Q: The target is a DUF982 domain-containing protein from Phyllobacterium: MRDLPFPYVTIETEQLGGTRNISSVEEAADFLEMYWPIKKGEKFVEAKQACIEALEGKIMCTAARSAFIEAAKEADIYVAEKRL

The starting antibody Fv, numbered sequentially along each chain, is: VH: EVQLVESGPALVKPTQTLTLTCSFSGFSLDKNKHPISWIRQPPGKALEWLALINRFPDGDYITYSSSLKTRLTISKDTSKSQVVLTMTNMDPVDTATYYCARIDPFTKTLVSAIGLWGRGTLVTVSS VL: QPVLTQPPSASGTPGQRVTISCSGSSSNIGINSVSWYQQVPGTAPKLLIYGNNKRASGVPDRFSGSKSATSASLAISGLQSEDEADYYCAARDDSLRAYAVFGGGTKLTVL

In silico complex, binder last:
Amino acid sequence: MRDLPFPYVTIETEQLGGTRNISSVEEAADFLEMYWPIKKGEKFVEAKQACIEALEGKIMCTAARSAFIEAAKEADIYVAEKRL
Amino acid sequence: EVQLVESGPALVKPTQTLTLTCSFSGFSLDKNKHPISWIRQPPGKALEWLALINRFPDGDYITYSSSLKTRLTISKDTSKSQVVLTMTNMDPVDTATYYCARIDPFTKTLVSAIGLWGRGTLVTVSS
Amino acid sequence: QPVLTQPPSASGTPGQRVTISCSGSSSNIGINSVSWYQQVPGTAPKLLIYGNNKRASGVPDRFSGSKSATSASLAISGLQSEDEADYYCAARDDSLRAYAVFGGGTKLTVL
């Protein structure tokens, strides 16, 4: 269904007590664009660019996943990840 | 060709609950992978975003306008392939044209915008 | 009150260039991309510009957008009578947690 699947990454969401598993580059891109919290630093910018490049076929989906994890940690919403 | 069609009552009395539906023409809700949003426009006034719902494998993701969130519920009615908006405690100031819309991604720059609008449905709140 | 500020009206003659401004803040235009919508009276809005300066499908290249700091601008060159409409800017607002906040709209009259 979603493009460029990867082992899930669990993040906190704005919904009270909510978490969500992100399991593709397309899903990660959606969150970075539409639902990301105010804390947007260097890792946020790098993750958006990595998702673009992965969708263009320039880098591996696992590289975009790694960038997304770092952005989630930067924003204090990282919870867990499925081990590779 | 994909079209969004709003339906619901044209007239609502103050304090009543408004229920609006958004139907898809040209494809089913199950095939839609883009967020669906509701926006309203009081006569002669600016557009106001109300809510959105996005389908994820892990379940729907829903956000609401913070000023109206206690009055709004957005959901999917999968049996009818529709997105439903409910707004409680209607008041004359809520008189507006209500639009159903689809949010489109633009992946080359990783941005989104409201790419497809329904034609809108006017709801008048009056005693 | 609309979160983004636009002039309430603008005008031009056929063939001229018109610009419409949109003023926001660091919580919306300053950190998020701008989109522009055209609304012909009695119809639904339609997307003109996304990502600050990208035209939506089917939009003529005489429409252009730009962004600087917390402000945005829509330019229409080669003005035509069919461009007479209301124009709205929009952006995500992170402080309000709103997918979109809109300007008050600009009524463009083609003289």

A: All structures and outcomes here are computed rather than measured, with each effect drawn from a comparison of predicted interfaces.

Q: What does the first step, heavy-chain P35→Q/K108→R with light-chain I31→V, do?

A: It ranks far worse than the start. Heavy-chain Q35 rests against target M34 as proline does, heavy-chain R108 only grazes target I52 and E56, and light-chain position 31 makes no lasting contact either way. Elsewhere, light-chain R92 loses its contacts with target Y35 and the W36 backbone. No single substitution can be blamed.

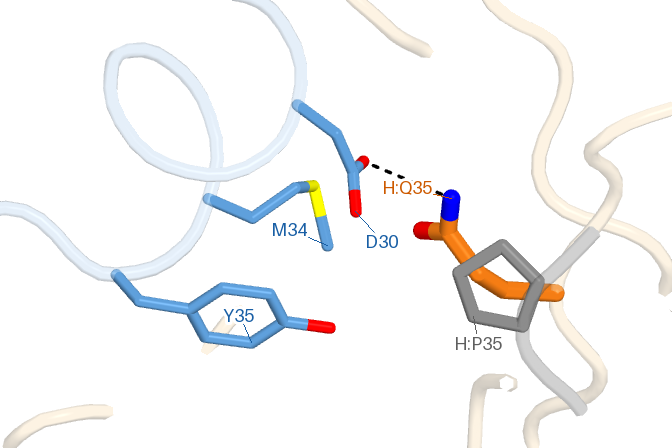
Heavy-chain P35→Q near target D30, M34 and Y35, with the old side chain gray, the new one orange and target residues blue. Only one of the repeated predictions is pictured each time, with dashes for its possible hydrogen bonds; the text follows the consensus of the predictions, so the two can differ.

Q: What about heavy-chain P35→Q/L110→V with light-chain R92→Q?

A: This is expected to be a weaker binder than the start. Heavy-chain Q35 hardly reaches target M34. In CDR-H3, V110 keeps leucine's contacts with target A29, K48 and I52, adding C51 and a backbone hydrogen bond to K48. Light-chain Q92 bonds to target E33 in place of the M34 and W36 backbone. These mixed changes leave the cause open.

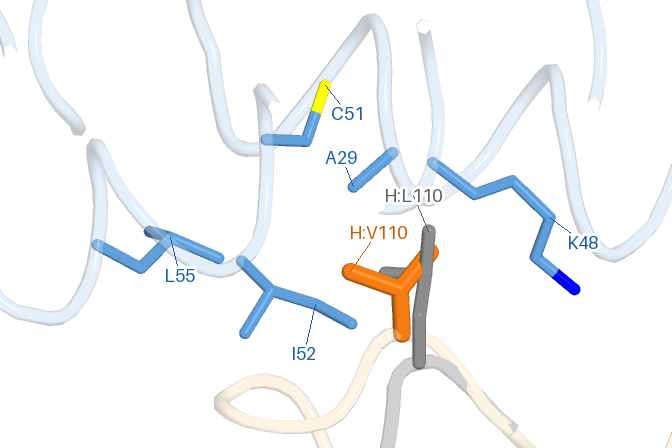
Heavy-chain L110→V among target A29, K48, C51, I52 and L55.

Q: And heavy-chain L110→Q/S112→H with light-chain R97→N?

A: The design is far less likely to bind, by the model. In the start, heavy-chain L110 lies against target A29, K48 and I52, heavy-chain S112 hydrogen-bonds to target E33, and light-chain R97 forms a salt bridge with target E14. The variant has no reliable predicted placement, so its contacts cannot be read.

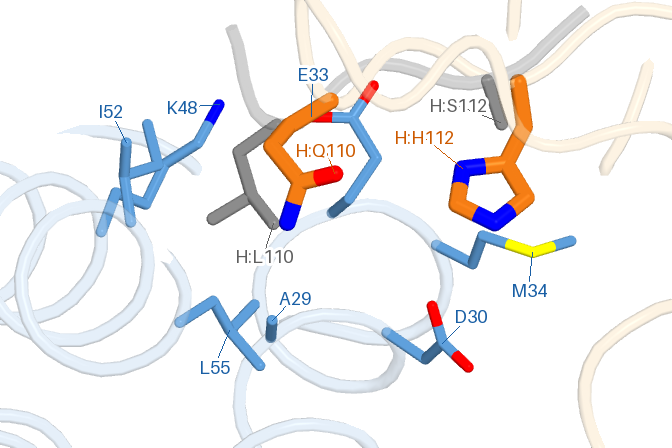
Heavy-chain L110→Q/S112→H near target A29, E33, M34, K48 and I52.

Q: How does light-chain N32→G fare?

A: It is computed to be unfavorable. This CDR-L1 asparagine hydrogen-bonds to target K40, whereas glycine has no side chain to offer. Light-chain R92 and R97 also lose packing against target Y35 and E14, respectively, suggesting that the asparagine helps steady this edge of the interface.

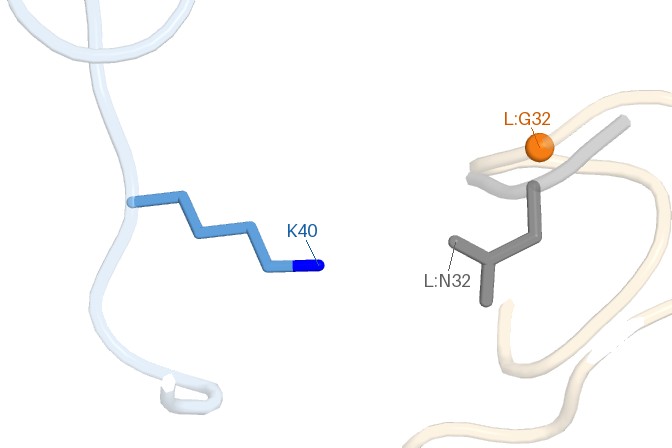
Light-chain N32→G beside target K40.

Q: What happens with heavy-chain K108→R alone?

A: It ranks worse than the start, which is still the running best. Lysine skims target I52, and arginine skims I52 and E56. Farther away, heavy-chain K33 loses its salt bridge with target E26, and CDR-H2 loses some packing. The faint contacts at the substituted position do not explain this.

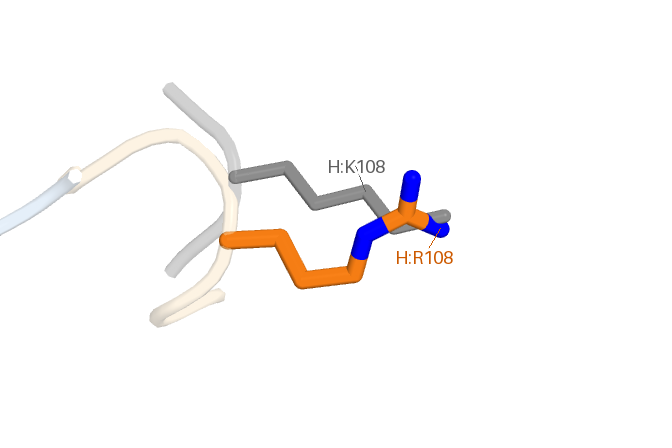
Heavy-chain K108→R, with no target residue close enough to be drawn.

Q: The next step is heavy-chain P105→L. What follows?

A: It is expected to enhance affinity and becomes the running best. This CDR-H3 proline has no persistent target contact, but leucine reaches A29 and E33 on a target helix. Heavy-chain L52 and I103 also settle against target M34. The added nonpolar packing probably outweighs the losses, which include the bond from light-chain N32 to target K40.

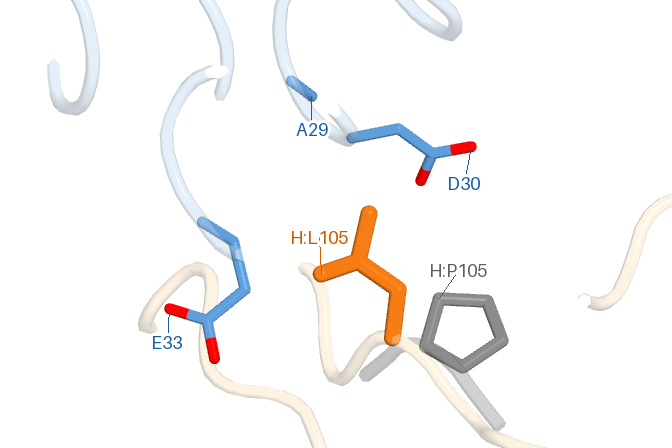
Heavy-chain P105→L near target A29, D30 and E33.

Q: With that carried forward, what does light-chain R92→E do?

A: The model makes it much less likely to bind. The CDR-L3 arginine hydrogen-bonds to the backbone of target E33, M34 and W36 and lies against M34 and Y35, though near the positive K39. Glutamate trades all this for a salt bridge with target K40. It cannot donate hydrogen bonds to backbone carbonyls, which may matter more here than matching a nearby charge.

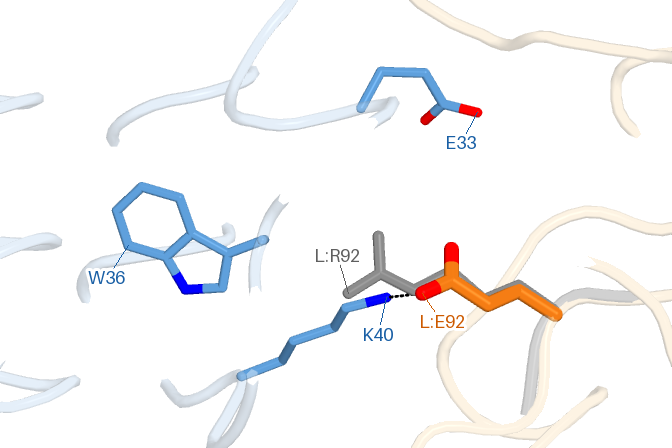
Light-chain R92→E near target E33, W36 and K40, with the old binder laid onto the new pose.

Q: And heavy-chain K33→R?

A: This one ranks better and is the new running best. The CDR-H1 lysine forms salt bridges with target D3 and E26. Arginine instead lies along target E26 and E27 and pairs with D30, which also gains a hydrogen bond from heavy-chain N54. Its broad, flat charged group seems to suit this acidic helix face.

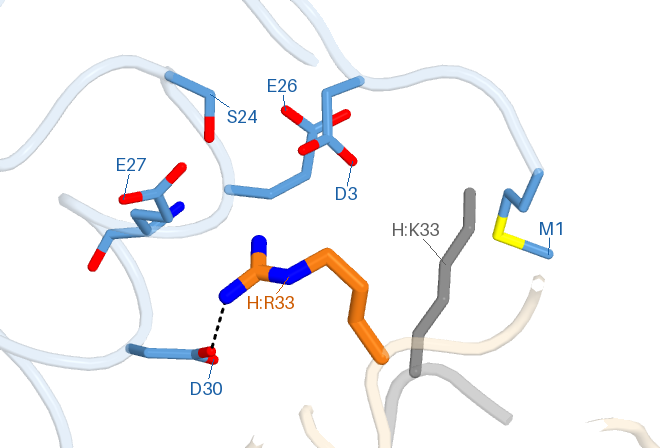
Heavy-chain K33→R near target D3, E26, E27 and D30.

Q: What comes of heavy-chain L110→F?

A: A much weaker binder is expected. Phenylalanine keeps leucine's contacts with target A29, K48 and I52 and adds L32 and E33, but loses the backbone hydrogen bond that leucine makes to K48 in the running best. The ring may be too bulky to sit well between these helices, despite touching more of the target.

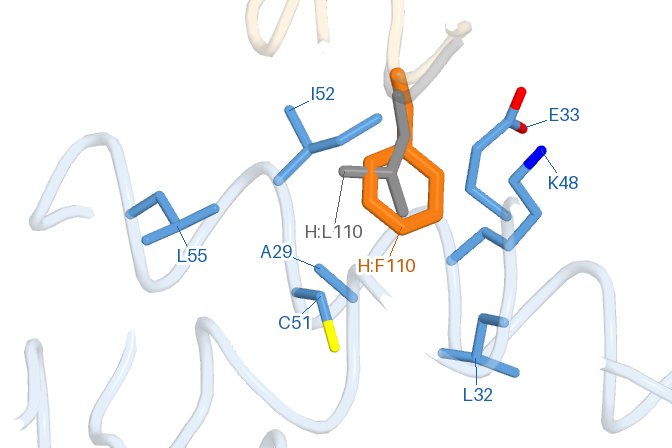
Heavy-chain L110→F among target A29, L32, E33, K48 and I52.

Q: How about heavy-chain P35→Q/K108→R together with light-chain R92→Q?

A: The combination is computed to be favorable, and all three substitutions enter the running best. Heavy-chain Q35 keeps the contact with target M34 and adds a hydrogen bond to Y35, while heavy-chain R108 remains marginal. Light-chain Q92 gives up arginine's bonds to the target M34 and W36 backbone, but bonds to E33 and K39 and removes a positive charge beside that lysine.

Neutral glutamine can both donate and accept hydrogen bonds, which plausibly suits this mixed patch. Still, no substitution earns the credit alone. Each also appears in an earlier step that ranks worse, so context seems to matter.

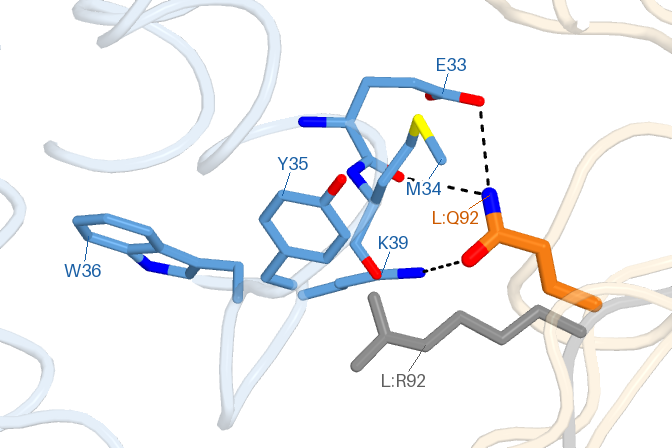
Light-chain R92→Q near target E33, M34, Y35, W36 and K39.

Q: From there, what does heavy-chain S112→L do?

A: It is expected to reduce affinity sharply. This CDR-H3 serine hydrogen-bonds to target E33 through both backbone and side chain. Leucine still touches target E33 and M34 but makes neither bond, and heavy-chain Q35 loses its bond to target Y35. A small polar residue appears to fit best against this glutamate.

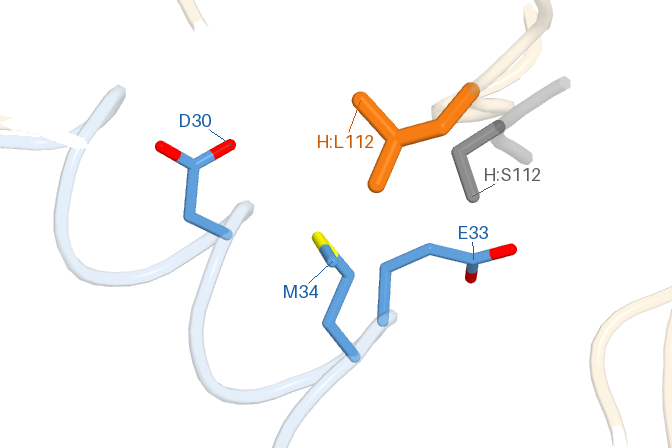
Heavy-chain S112→L near target D30, E33 and M34.

Q: What is the effect of heavy-chain Y61→D?

A: It ranks far below the running best. The CDR-H2 tyrosine spreads across target T13, Q15, R20, F31 and Y35, while aspartate reaches only Y35. A short, charged side chain presumably cannot replace a ring covering this partly aromatic surface, even with target R20 nearby.

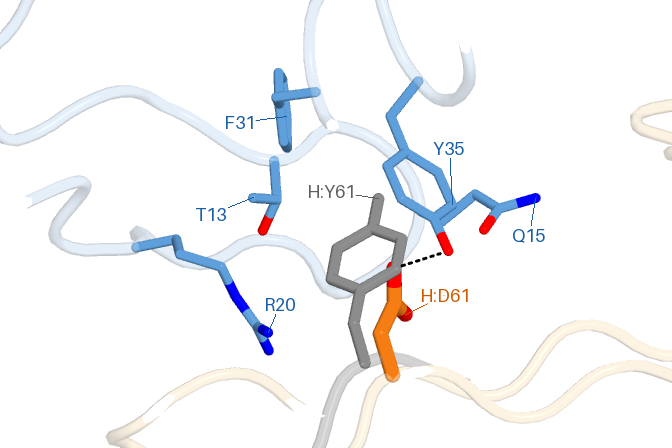
Heavy-chain Y61→D near target T13, Q15, R20, F31 and Y35.

Q: And heavy-chain L110→A?

A: That is computed to be strongly unfavorable. Alanine retains the backbone bond to target K48 and touches I52, but loses leucine's packing against A29 and K48. The binder shifts, gaining some CDR-H3 contacts while CDR-H2 loses its links to target N21, E27 and D30. Leucine's bulk probably helps hold the whole arrangement in place.

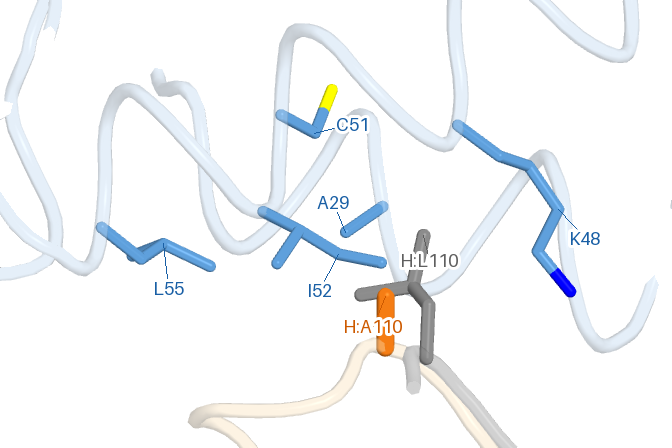
Heavy-chain L110→A among target A29, K48, C51, I52 and L55.

Q: What about heavy-chain L110→V on its own?

A: It is less likely to bind, by the model, though the drop is smaller than with alanine or phenylalanine. Valine keeps leucine's contacts and adds target C51. However, heavy-chain R33 switches its salt bridge from target D30 to E26, and heavy-chain T107 and S112 lose packing. The local contacts do not explain the decline, but the shorter side chain may seat the loop differently.

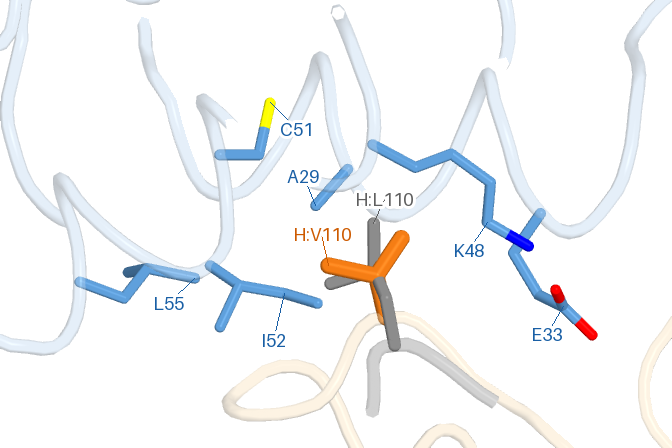
Heavy-chain L110→V among target A29, K48, C51 and I52.

Q: How does heavy-chain L52→Y compare?

A: It ranks much worse. This CDR-H2 leucine only brushes target M34 and Y35, whereas tyrosine presses against Y35 and hydrogen-bonds to the M34 backbone. Meanwhile, heavy-chain Q35 loses its bond to target Y35, and heavy-chain Y61 loses contact with target T13. The larger ring may crowd its neighbors.

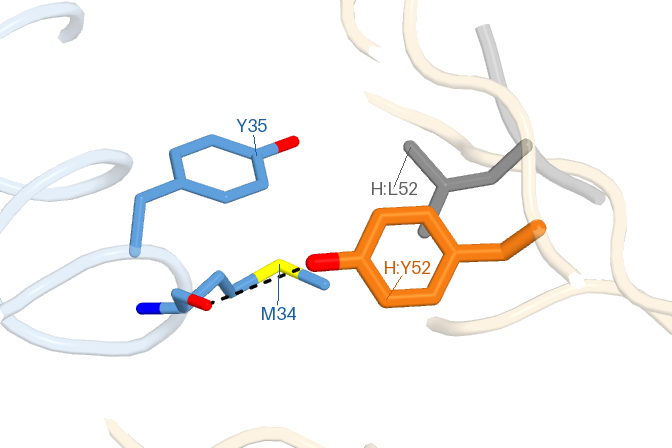
Heavy-chain L52→Y beside target M34 and Y35.

Q: And light-chain R97→K?

A: Predicted binding is about the same, and the running best keeps arginine. Both side chains form a salt bridge from CDR-L3 to target E14, which suggests that either positive group serves here.

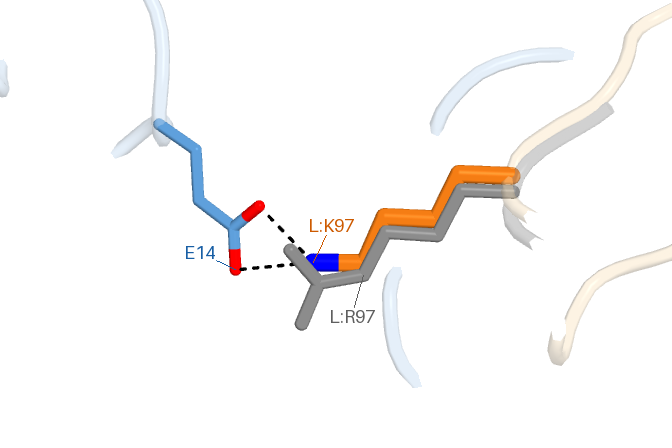
Light-chain R97→K beside target E14.

Q: Which design is best overall?

A: It carries heavy-chain K33→R/P35→Q/P105→L/K108→R and light-chain R92→Q. It ranks far better than the start, and its interface is predicted with confidence.

Its sequence is: VH: EVQLVESGPALVKPTQTLTLTCSFSGFSLDKNRHQISWIRQPPGKALEWLALINRFPDGDYITYSSSLKTRLTISKDTSKSQVVLTMTNMDPVDTATYYCARIDLFTRTLVSAIGLWGRGTLVTVSS VL: QPVLTQPPSASGTPGQRVTISCSGSSSNIGINSVSWYQQVPGTAPKLLIYGNNKRASGVPDRFSGSKSATSASLAISGLQSEDEADYYCAAQDDSLRAYAVFGGGTKLTVL

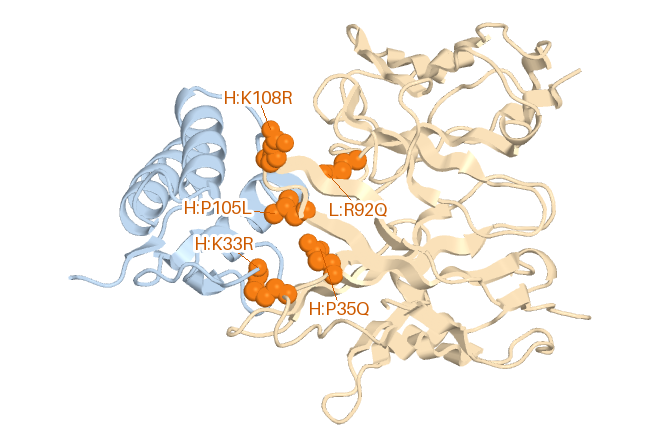
The whole final complex, with the target pale blue, the binder pale orange and side chains that differ from the start as orange spheres.

Q: What does this target want from a binder?

A: The predictions favor close packing around the target helix that carries E33, M34 and Y35. On the heavy chain, they favor leucine at 110 against target A29, K48 and I52, leucine at 105 against target E33, and tyrosine at 61 across the target surface around R20, F31 and Y35. Backbone hydrogen bonds from heavy-chain G59, D60 and I62 to target R20 and Q15 accompany that packing.

Among polar contacts, they favor heavy-chain S112 against target E33, heavy-chain R33 beside the target's acidic E26, E27 and D30, light-chain N32 near the target's loop lysines, and either arginine or lysine at light-chain 97 for target E14. Glutamines at heavy-chain 35 and light-chain 92 are supported only as part of a combination with heavy-chain R108.

The predictions disfavor shrinking or enlarging heavy-chain L110, adding bulk at heavy-chain 52 or 112, and placing an acid at heavy-chain 61 or light-chain 92. A new contact tends not to help when it costs established hydrogen bonds and packing around it.